The target is an HSF-type DNA-binding domain-containing protein from Brassicaceae.

Target sequence: MALNFPKGVSVFHMRIYKVVEDPSSDSVISWGKDNNSFVIWNLEEFTRRDIVGDFDCSRFSEFRSELRYYGFKRIKKGSGELEYGNEDFVRGQPERLKTMMIKAWRKNKAKFKARKAAEELQRLQI

Starting binder sequence: MKELYELFFEARRYLRRKARRIQEELDQADDIAFYFIEALEAGKSLEEAYRELEARARKVFGR

Folding the sequences together gives this model.
Amino acid sequence: MALNFPKGVSVFHMRIYKVVEDPSSDSVISWGKDNNSFVIWNLEEFTRRDIVGDFDCSRFSEFRSELRYYGFKRIKKGSGELEYGNEDFVRGQPERLKTMMIKAWRKNKAKFKARKAAEELQRLQI
Amino acid sequence: MKELYELFFEARRYLRRKARRIQEELDQADDIAFYFIEALEAGKSLEEAYRELEARARKVFGR
Repeated sequence: MALNFPKGVSVFHMRIYKVVEDPSSDSVISWGKDNNSFVIWNLEEFTRRDIVGDFDCSRFSEFRSELRYYGFKRIKKGSGELEYGNEDFVRGQPERLKTMMIKAWRKNKAKFKARKAAEELQRLQI
Repeated sequence: MKELYELFFEARRYLRRKARRIQEELDQADDIAFYFIEALEAGKSLEEAYRELEARARKVFGR
């Protein structure tokens, strides 16, 4: 079954959705039980297959930073699993990926503007 | 016609692929993408904004 992404969805979002949906990857990474998260079941195999390379990342810490940038949250259910969710990352609803992008853009734009303002205030201190 | 958030993420991806995968350069790629959007919001043409983006990238990444 071919995945149909809305126009304008980022490469990152298409790739994470595709790898999580792909049944051939299920032993390593798949949808969480509630269909609004993903779980990395085997971090060693995830690393060995260089899945982070599909996201233009060189290491897992870089991939984690990208997840945070897009508003994914670590889900801690006490079992210690590497599970990440976002309200707009929903199995069967790829159209919501655009909403995630817009939310991330707005949040990070606000952070950028705040950092610029703080830098200007520092330059004005004598 | 592309929306500003679409242009932002395209520029961000392009710039991050030029970065040397150190956190400082990745952060600078993100900042350059926001400067590009600021230029567009200030009324500069797409061509002018891209020229500024490339000039900043050359200065920061050495290419």

Every structure and outcome here reflects how a computational model sees the interface, and none comes from an experiment.

## Mutant 1

The starting binder, our first baseline, receives L4W, L26I and F34Q. Its L4 rests on target W105, L26 grazes target E62, and F34 lies against target N108, K109 and F112. The predicted effect is negative. The mutant cannot be placed reliably, so its contacts are unknown. Trading a packed ring for a polar amide may contribute, as may crowding near W105.

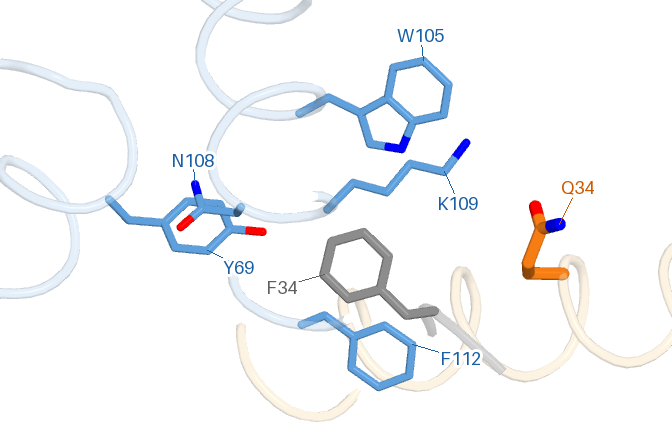
F34Q overlaid on the baseline pose near target N108, K109 and F112, with the old side chain gray, the new one orange and target residues blue. Throughout, dashed lines are the polar contacts of just the one model drawn; the text counts only contacts that most of the models share.

## Mutant 2

F9M and F34Y alter two binder rings. F9 sits among target Y69, Y70, M101 and W105, while F34 meets target N108, K109 and F112. Together they are expected to hurt badly, and no dependable pose emerges. Flexible methionine may fill the aromatic patch poorly, or the tyrosine hydroxyl may lack room.

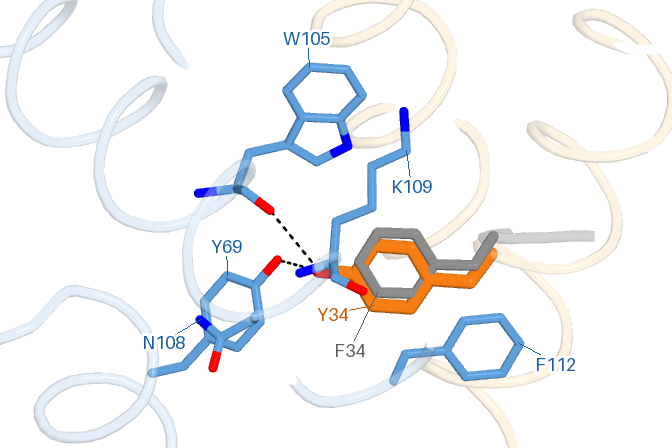
F34Y beside target W105, N108, K109 and F112.

## Mutant 3

F9I comes with R16K and R21A. Binder F9 occupies the aromatic patch, R16 forms a salt bridge with target E66, and R21 engages target D56 and E62 from a loop. The predicted effect is strongly negative. The placement is too uncertain to read contacts from, though losing a flat ring and a charged loop contact could both matter.

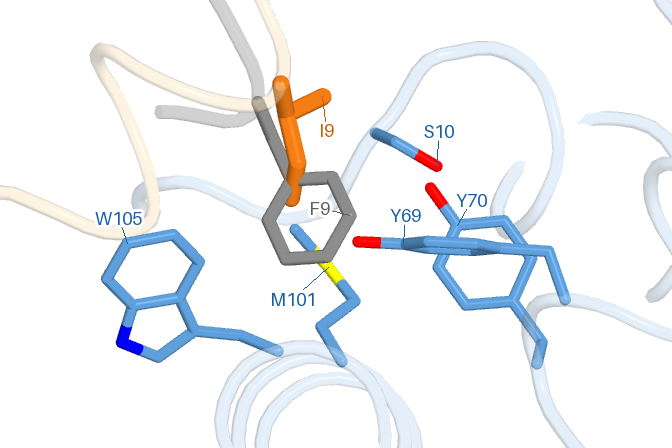
F9I among target Y69, Y70, M101 and W105.

## Mutant 4

D31E and F34I both fall in the binder's second helix. D31 touches target F112 and pairs with target R115, and F34 also leans on F112. This combination is expected to hurt. With no trustworthy pose, I can only suggest that branched isoleucine covers less surface, or that the longer acid fits less well.

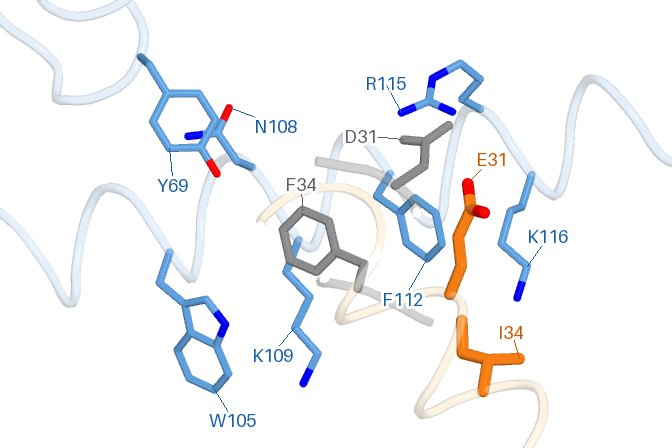
F34I and D31E overlaid on the baseline pose near target N108, K109, F112 and R115.

## Mutant 5

Here the substitutions are Y5F, R12W and E38D. Binder Y5 contacts target K98, M101, I102 and W105. R12 pairs with target E66 and lies on Y69, while E38 pairs with target K116 and lies on F112. A large negative effect is predicted, without a reliable pose. Replacing charged arginine with bulky tryptophan is the most drastic change, but it is not isolated here.

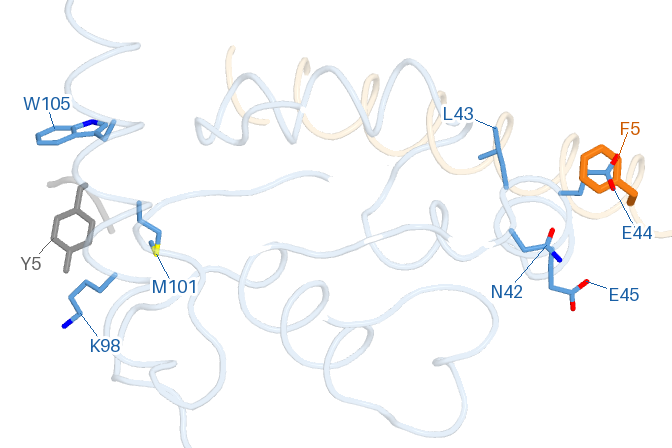
Y5F overlaid on the baseline pose, with target residues including K98, M101 and W105.

## Mutant 6

E52I and R56L replace charged residues in the binder's third helix, neither in steady contact with the target. The pair is expected to help and becomes the baseline. The new side chains make no steady contact either, so the interface does not explain the gain. Better packing within the binder is one possibility.

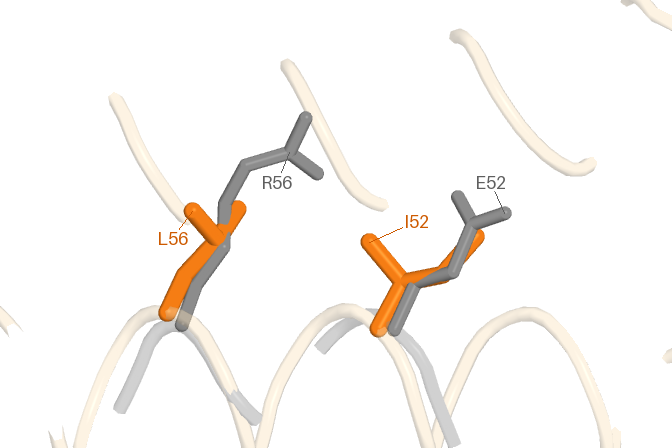
E52I and R56L, with no target residue close enough to draw.

## Mutant 7

R21K, E24R and Y35E go onto this baseline. Binder R21 has backbone-mediated hydrogen bonds with target D56 and R59, plus a salt bridge to E62. E24 has no lasting partner, and Y35 packs against target F112 and K116, hydrogen bonding to the latter. The set is expected to hurt severely, and its placement is unresolved. Lost ring packing or disturbed charge pairing around the loop could be responsible.

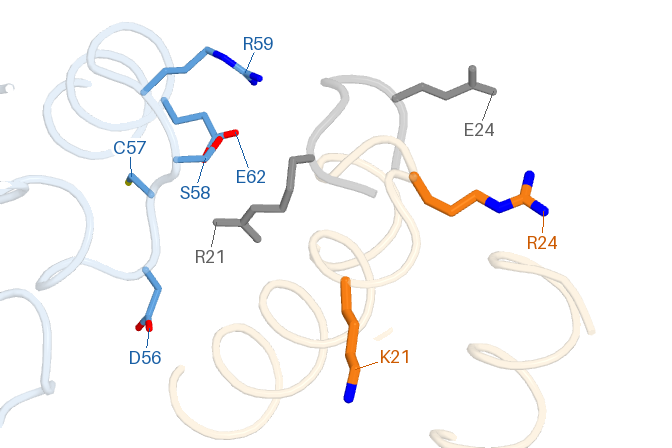
R21K and E24R overlaid on the baseline pose near target D56, R59 and E62.

## Mutant 8

I22T changes a binder loop residue with no regular target contact. The predicted effect is positive, so T22 joins I52 and L56 in the baseline. Threonine finds no steady partner either, leaving no direct explanation. A small polar residue may simply suit this loop better.

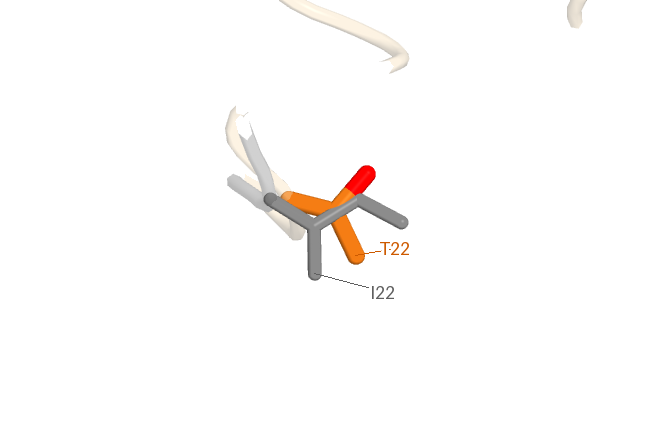
I22T, with no target residue near enough to show.

## Mutant 9

K59R swaps one positive side chain for another in the binder's third helix, where the lysine does not engage the target. The predicted effect is neutral, and the baseline keeps lysine. Arginine also stays out of the interface, which fits the result.

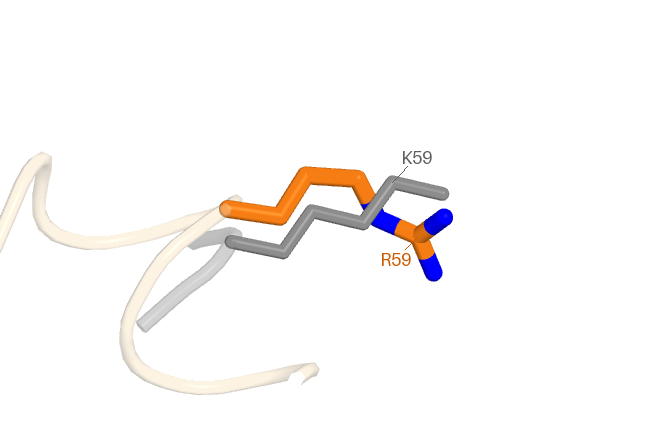
Binder K59R, with no target residue in drawing range.

## Mutant 10

R12Y alone replaces the binder arginine that pairs with target E66 and rests on Y69. It is expected to hurt. Tyrosine still packs against Y69, but the salt bridge disappears. Binder F8 gains contact with Y69 as F9 loses it, Y5 hydrogen bonds to target K98, and R16 packs against E66. These additions apparently cannot make up for the missing charge pair.

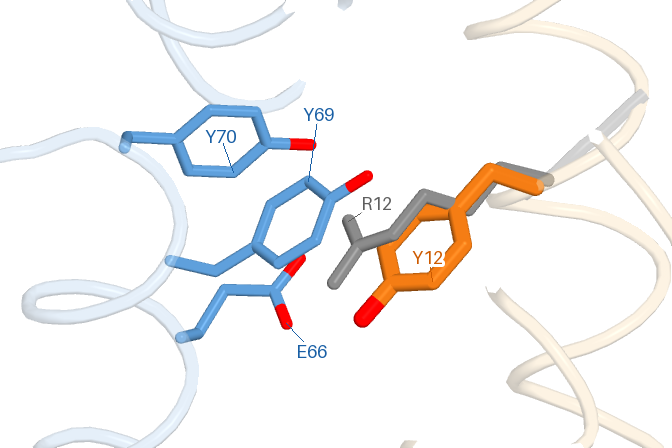
R12Y beside target E66, Y69 and Y70.

## Mutant 11

This mutant combines E6A, R20Y and Y35P. Binder E6 touches target G8, R20 brushes target D56, and Y35 contacts target F112 and K116. The predicted effect is negative.

A6 only skims the target, Y20 has no steady partner, and P35 keeps F112 but loses K116. Binder D31 also comes off F112, although new contacts appear elsewhere, including a hydrogen bond from binder D30 to target Y69. Proline is a plausible culprit because it interrupts a helix's backbone hydrogen bonding, but the other substitutions may contribute.

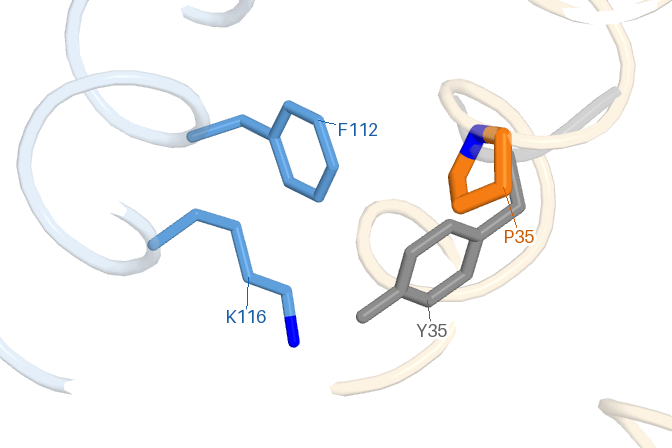
Y35P next to target F112 and K116.

## Mutant 12

Y5F returns with D31N. Binder Y5 lies against target K98, M101, I102 and W105, and D31 meets target F112 and R115. Little change is predicted, and neither is kept. F5 retains all but the M101 contact, while N31 stays on F112 and replaces the R115 salt bridge with a hydrogen bond. The hydroxyl and the charge both look dispensable, which suggests Y5F was not the main problem in mutant 5.

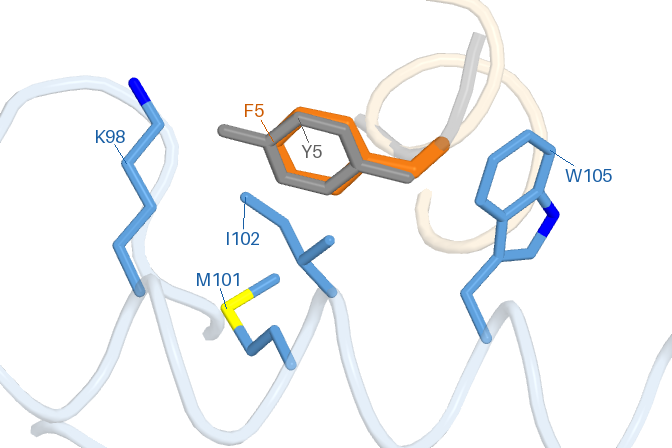
Y5F against target K98, M101, I102 and W105.

## Mutant 13

E38R reverses the charge of a binder residue that, in this baseline, only grazes target F112. It is expected neither to help nor to hurt, so E38 stays. Arginine packs against F112, a gain perhaps offset by placing positive charge near target K116.

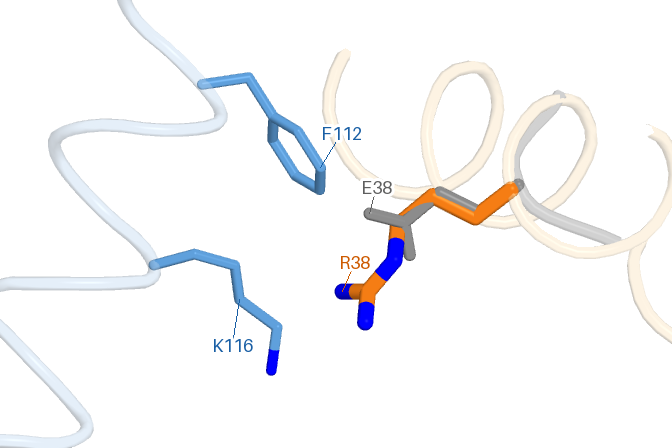
E38R near target F112 and K116.

## Mutant 14

L26D puts an acid where binder leucine rests against target E62. The prediction is essentially unchanged, and leucine is retained. D26 has no persistent target contact, while binder E38 picks up packing against target K116. Either the leucine contact is worth little or the new one compensates.

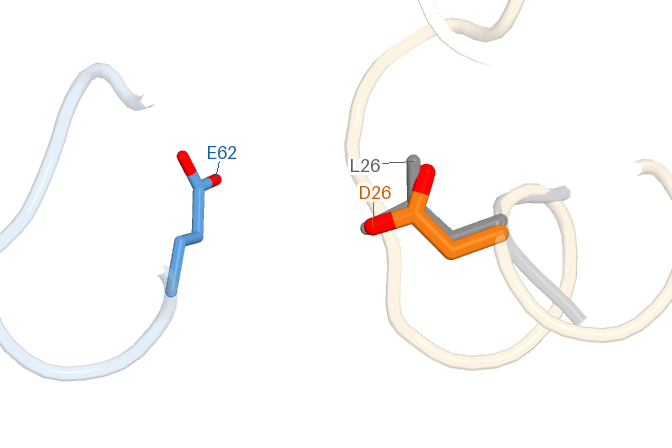
L26D beside target E62.

## Mutant 15

R21K, E25S and D30S are made together. In the current baseline, binder R21 only brushes target R59, E25 has no steady partner, and D30 grazes target Y69. This set is expected to help, and all three enter the baseline.

K21 makes a backbone hydrogen bond to target R59, while the serines remain as peripheral as the acids were. Binder F8 now packs against target Y69, and Q23 hydrogen bonds to target S65. Removing acids may ease the approach to the target's E62 and E66, but no single substitution can be credited. R21K also appears in mutant 7, so its companions or the background probably matter.

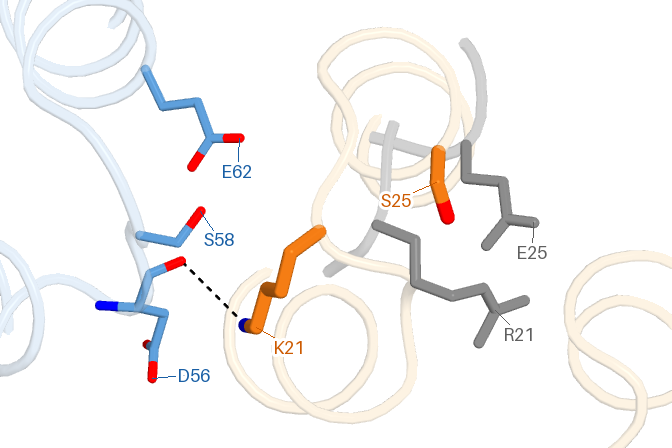
R21K and E25S near target D56, S58 and E62.

## Mutant 16

R13Y replaces a binder arginine that touches target V11 and sits near the like-charged target R15. The predicted effect is neutral, leaving R13 in place. Tyrosine keeps the V11 contact without the charge, and binder K21 and Q23 add contacts with target D56, S58 and E62. Those additions bring no evident benefit, and the repulsion may have been mild anyway.

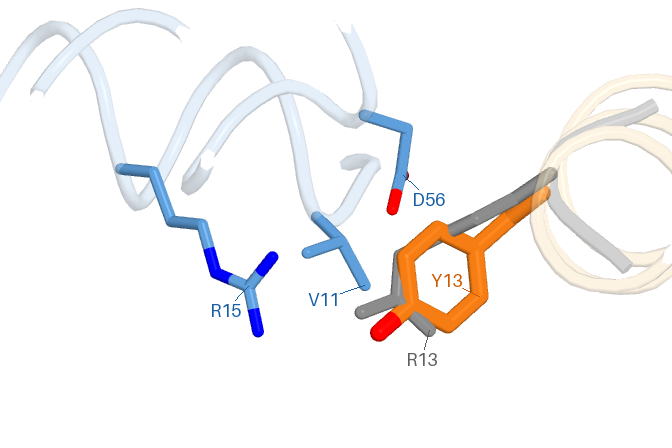
R13Y beside target V11, R15 and D56.

## Mutant 17

F9M and R12M change neighboring turns of the binder's first helix. F9 contacts target Y70, M101 and W105, and R12 holds target E66 and Y69. The predicted effect is strongly negative.

M9 keeps only M101, M12 keeps only Y69, and the binder shifts. Its L4, E6 and F8 lose their packing on target W105, G8 and Y69 respectively, while R16 and K21 find new contacts. Methionine offers neither a ring nor a charge, so the original pair probably helps hold this helix in position.

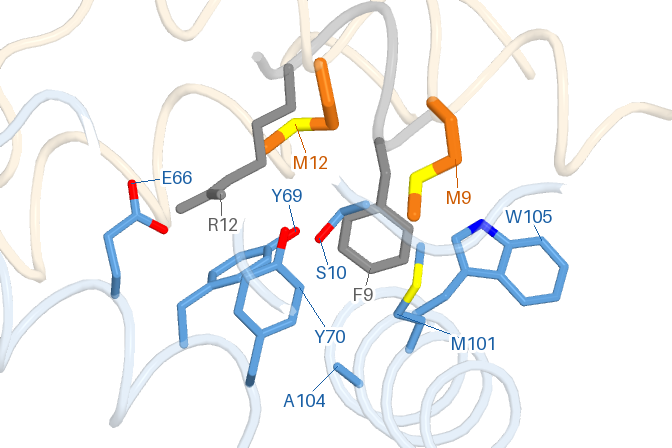
F9M and R12M among target E66, Y69, Y70, M101 and W105.

## Mutant 18

R12T puts a short polar side chain where binder arginine reaches target E66 and Y69. On its own it is expected to hurt greatly. Threonine loses the salt bridge and scarcely reaches Y69. Other contacts rearrange, with binder Q23 losing its bond to target S65 and L26 moving from target E62 to S65. Tyrosine kept the Y69 packing and cost less, which suggests that both arginine's reach and its charge count.

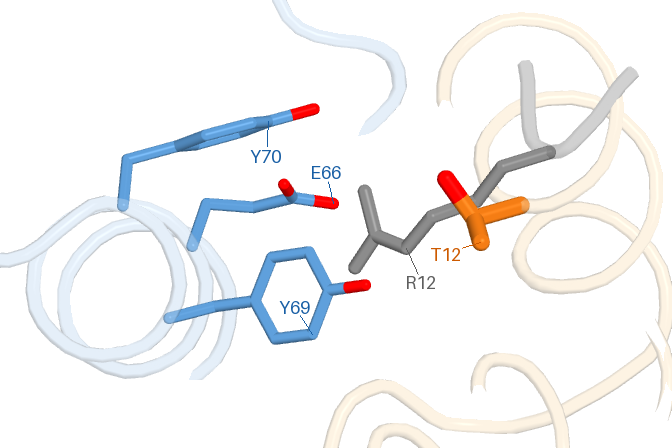
R12T near target E66, Y69 and Y70.

## Mutant 19

Y5M, F8A and F34L each remove a binder ring. Y5 covers target K98, M101, I102 and W105, F8 touches target Y69 and W105, and F34 spans target W105, N108, K109 and F112. A negative effect is predicted, so the baseline stands.

M5 keeps the same partners, but A8 loses Y69 and L34 loses N108 and K109. Binder L4 also comes off W105. Reduced packing seems to outweigh new salt bridges from binder R16 to target D56 and E62.

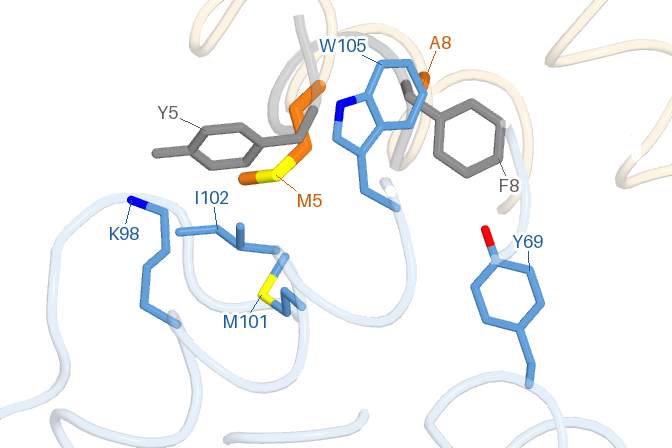
Y5M and F8A against target Y69, K98, M101, I102 and W105.

## What the predictions favor

The best design is mutant 15, which carries R21K, I22T, E25S, D30S, E52I and R56L. It is predicted to be far better than the starting binder, with a confidently modelled interface.

Final binder sequence: MKELYELFFEARRYLRRKARKTQESLDQASDIAFYFIEALEAGKSLEEAYRILEALARKVFGR

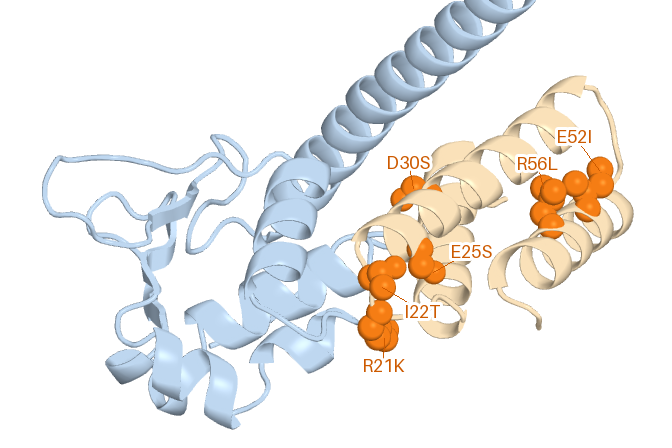
The whole final complex, with the target pale blue, the binder pale orange and side chains that differ from the start as orange spheres.

The predictions favor a hydrophobic, ring-rich face around target W105, supplied by binder L4, Y5, F8, F9, F34 and I37. Phenylalanine looks preferable at 8, 9 and 34, although those positions were only changed alongside others, and position 5 appears to accept tyrosine or phenylalanine. The clearest single preference is arginine at binder position 12, long enough to lie on target Y69 and charged to pair with E66, which binder R16 also engages.

On the second helix, binder F34 and Y35 cover target F112, while D31, E38 and E41 pair with target R115, K116 and K109. The charges at 31 and 38 appear negotiable. The predicted gains come from outside the aromatic core: threonine at 22, lysine at 21 together with serines at 25 and 30, and hydrophobic residues at 52 and 56. The predictions argue against shortening or neutralizing R12, stripping rings from the contact face and, less certainly, putting proline or glutamate at position 35.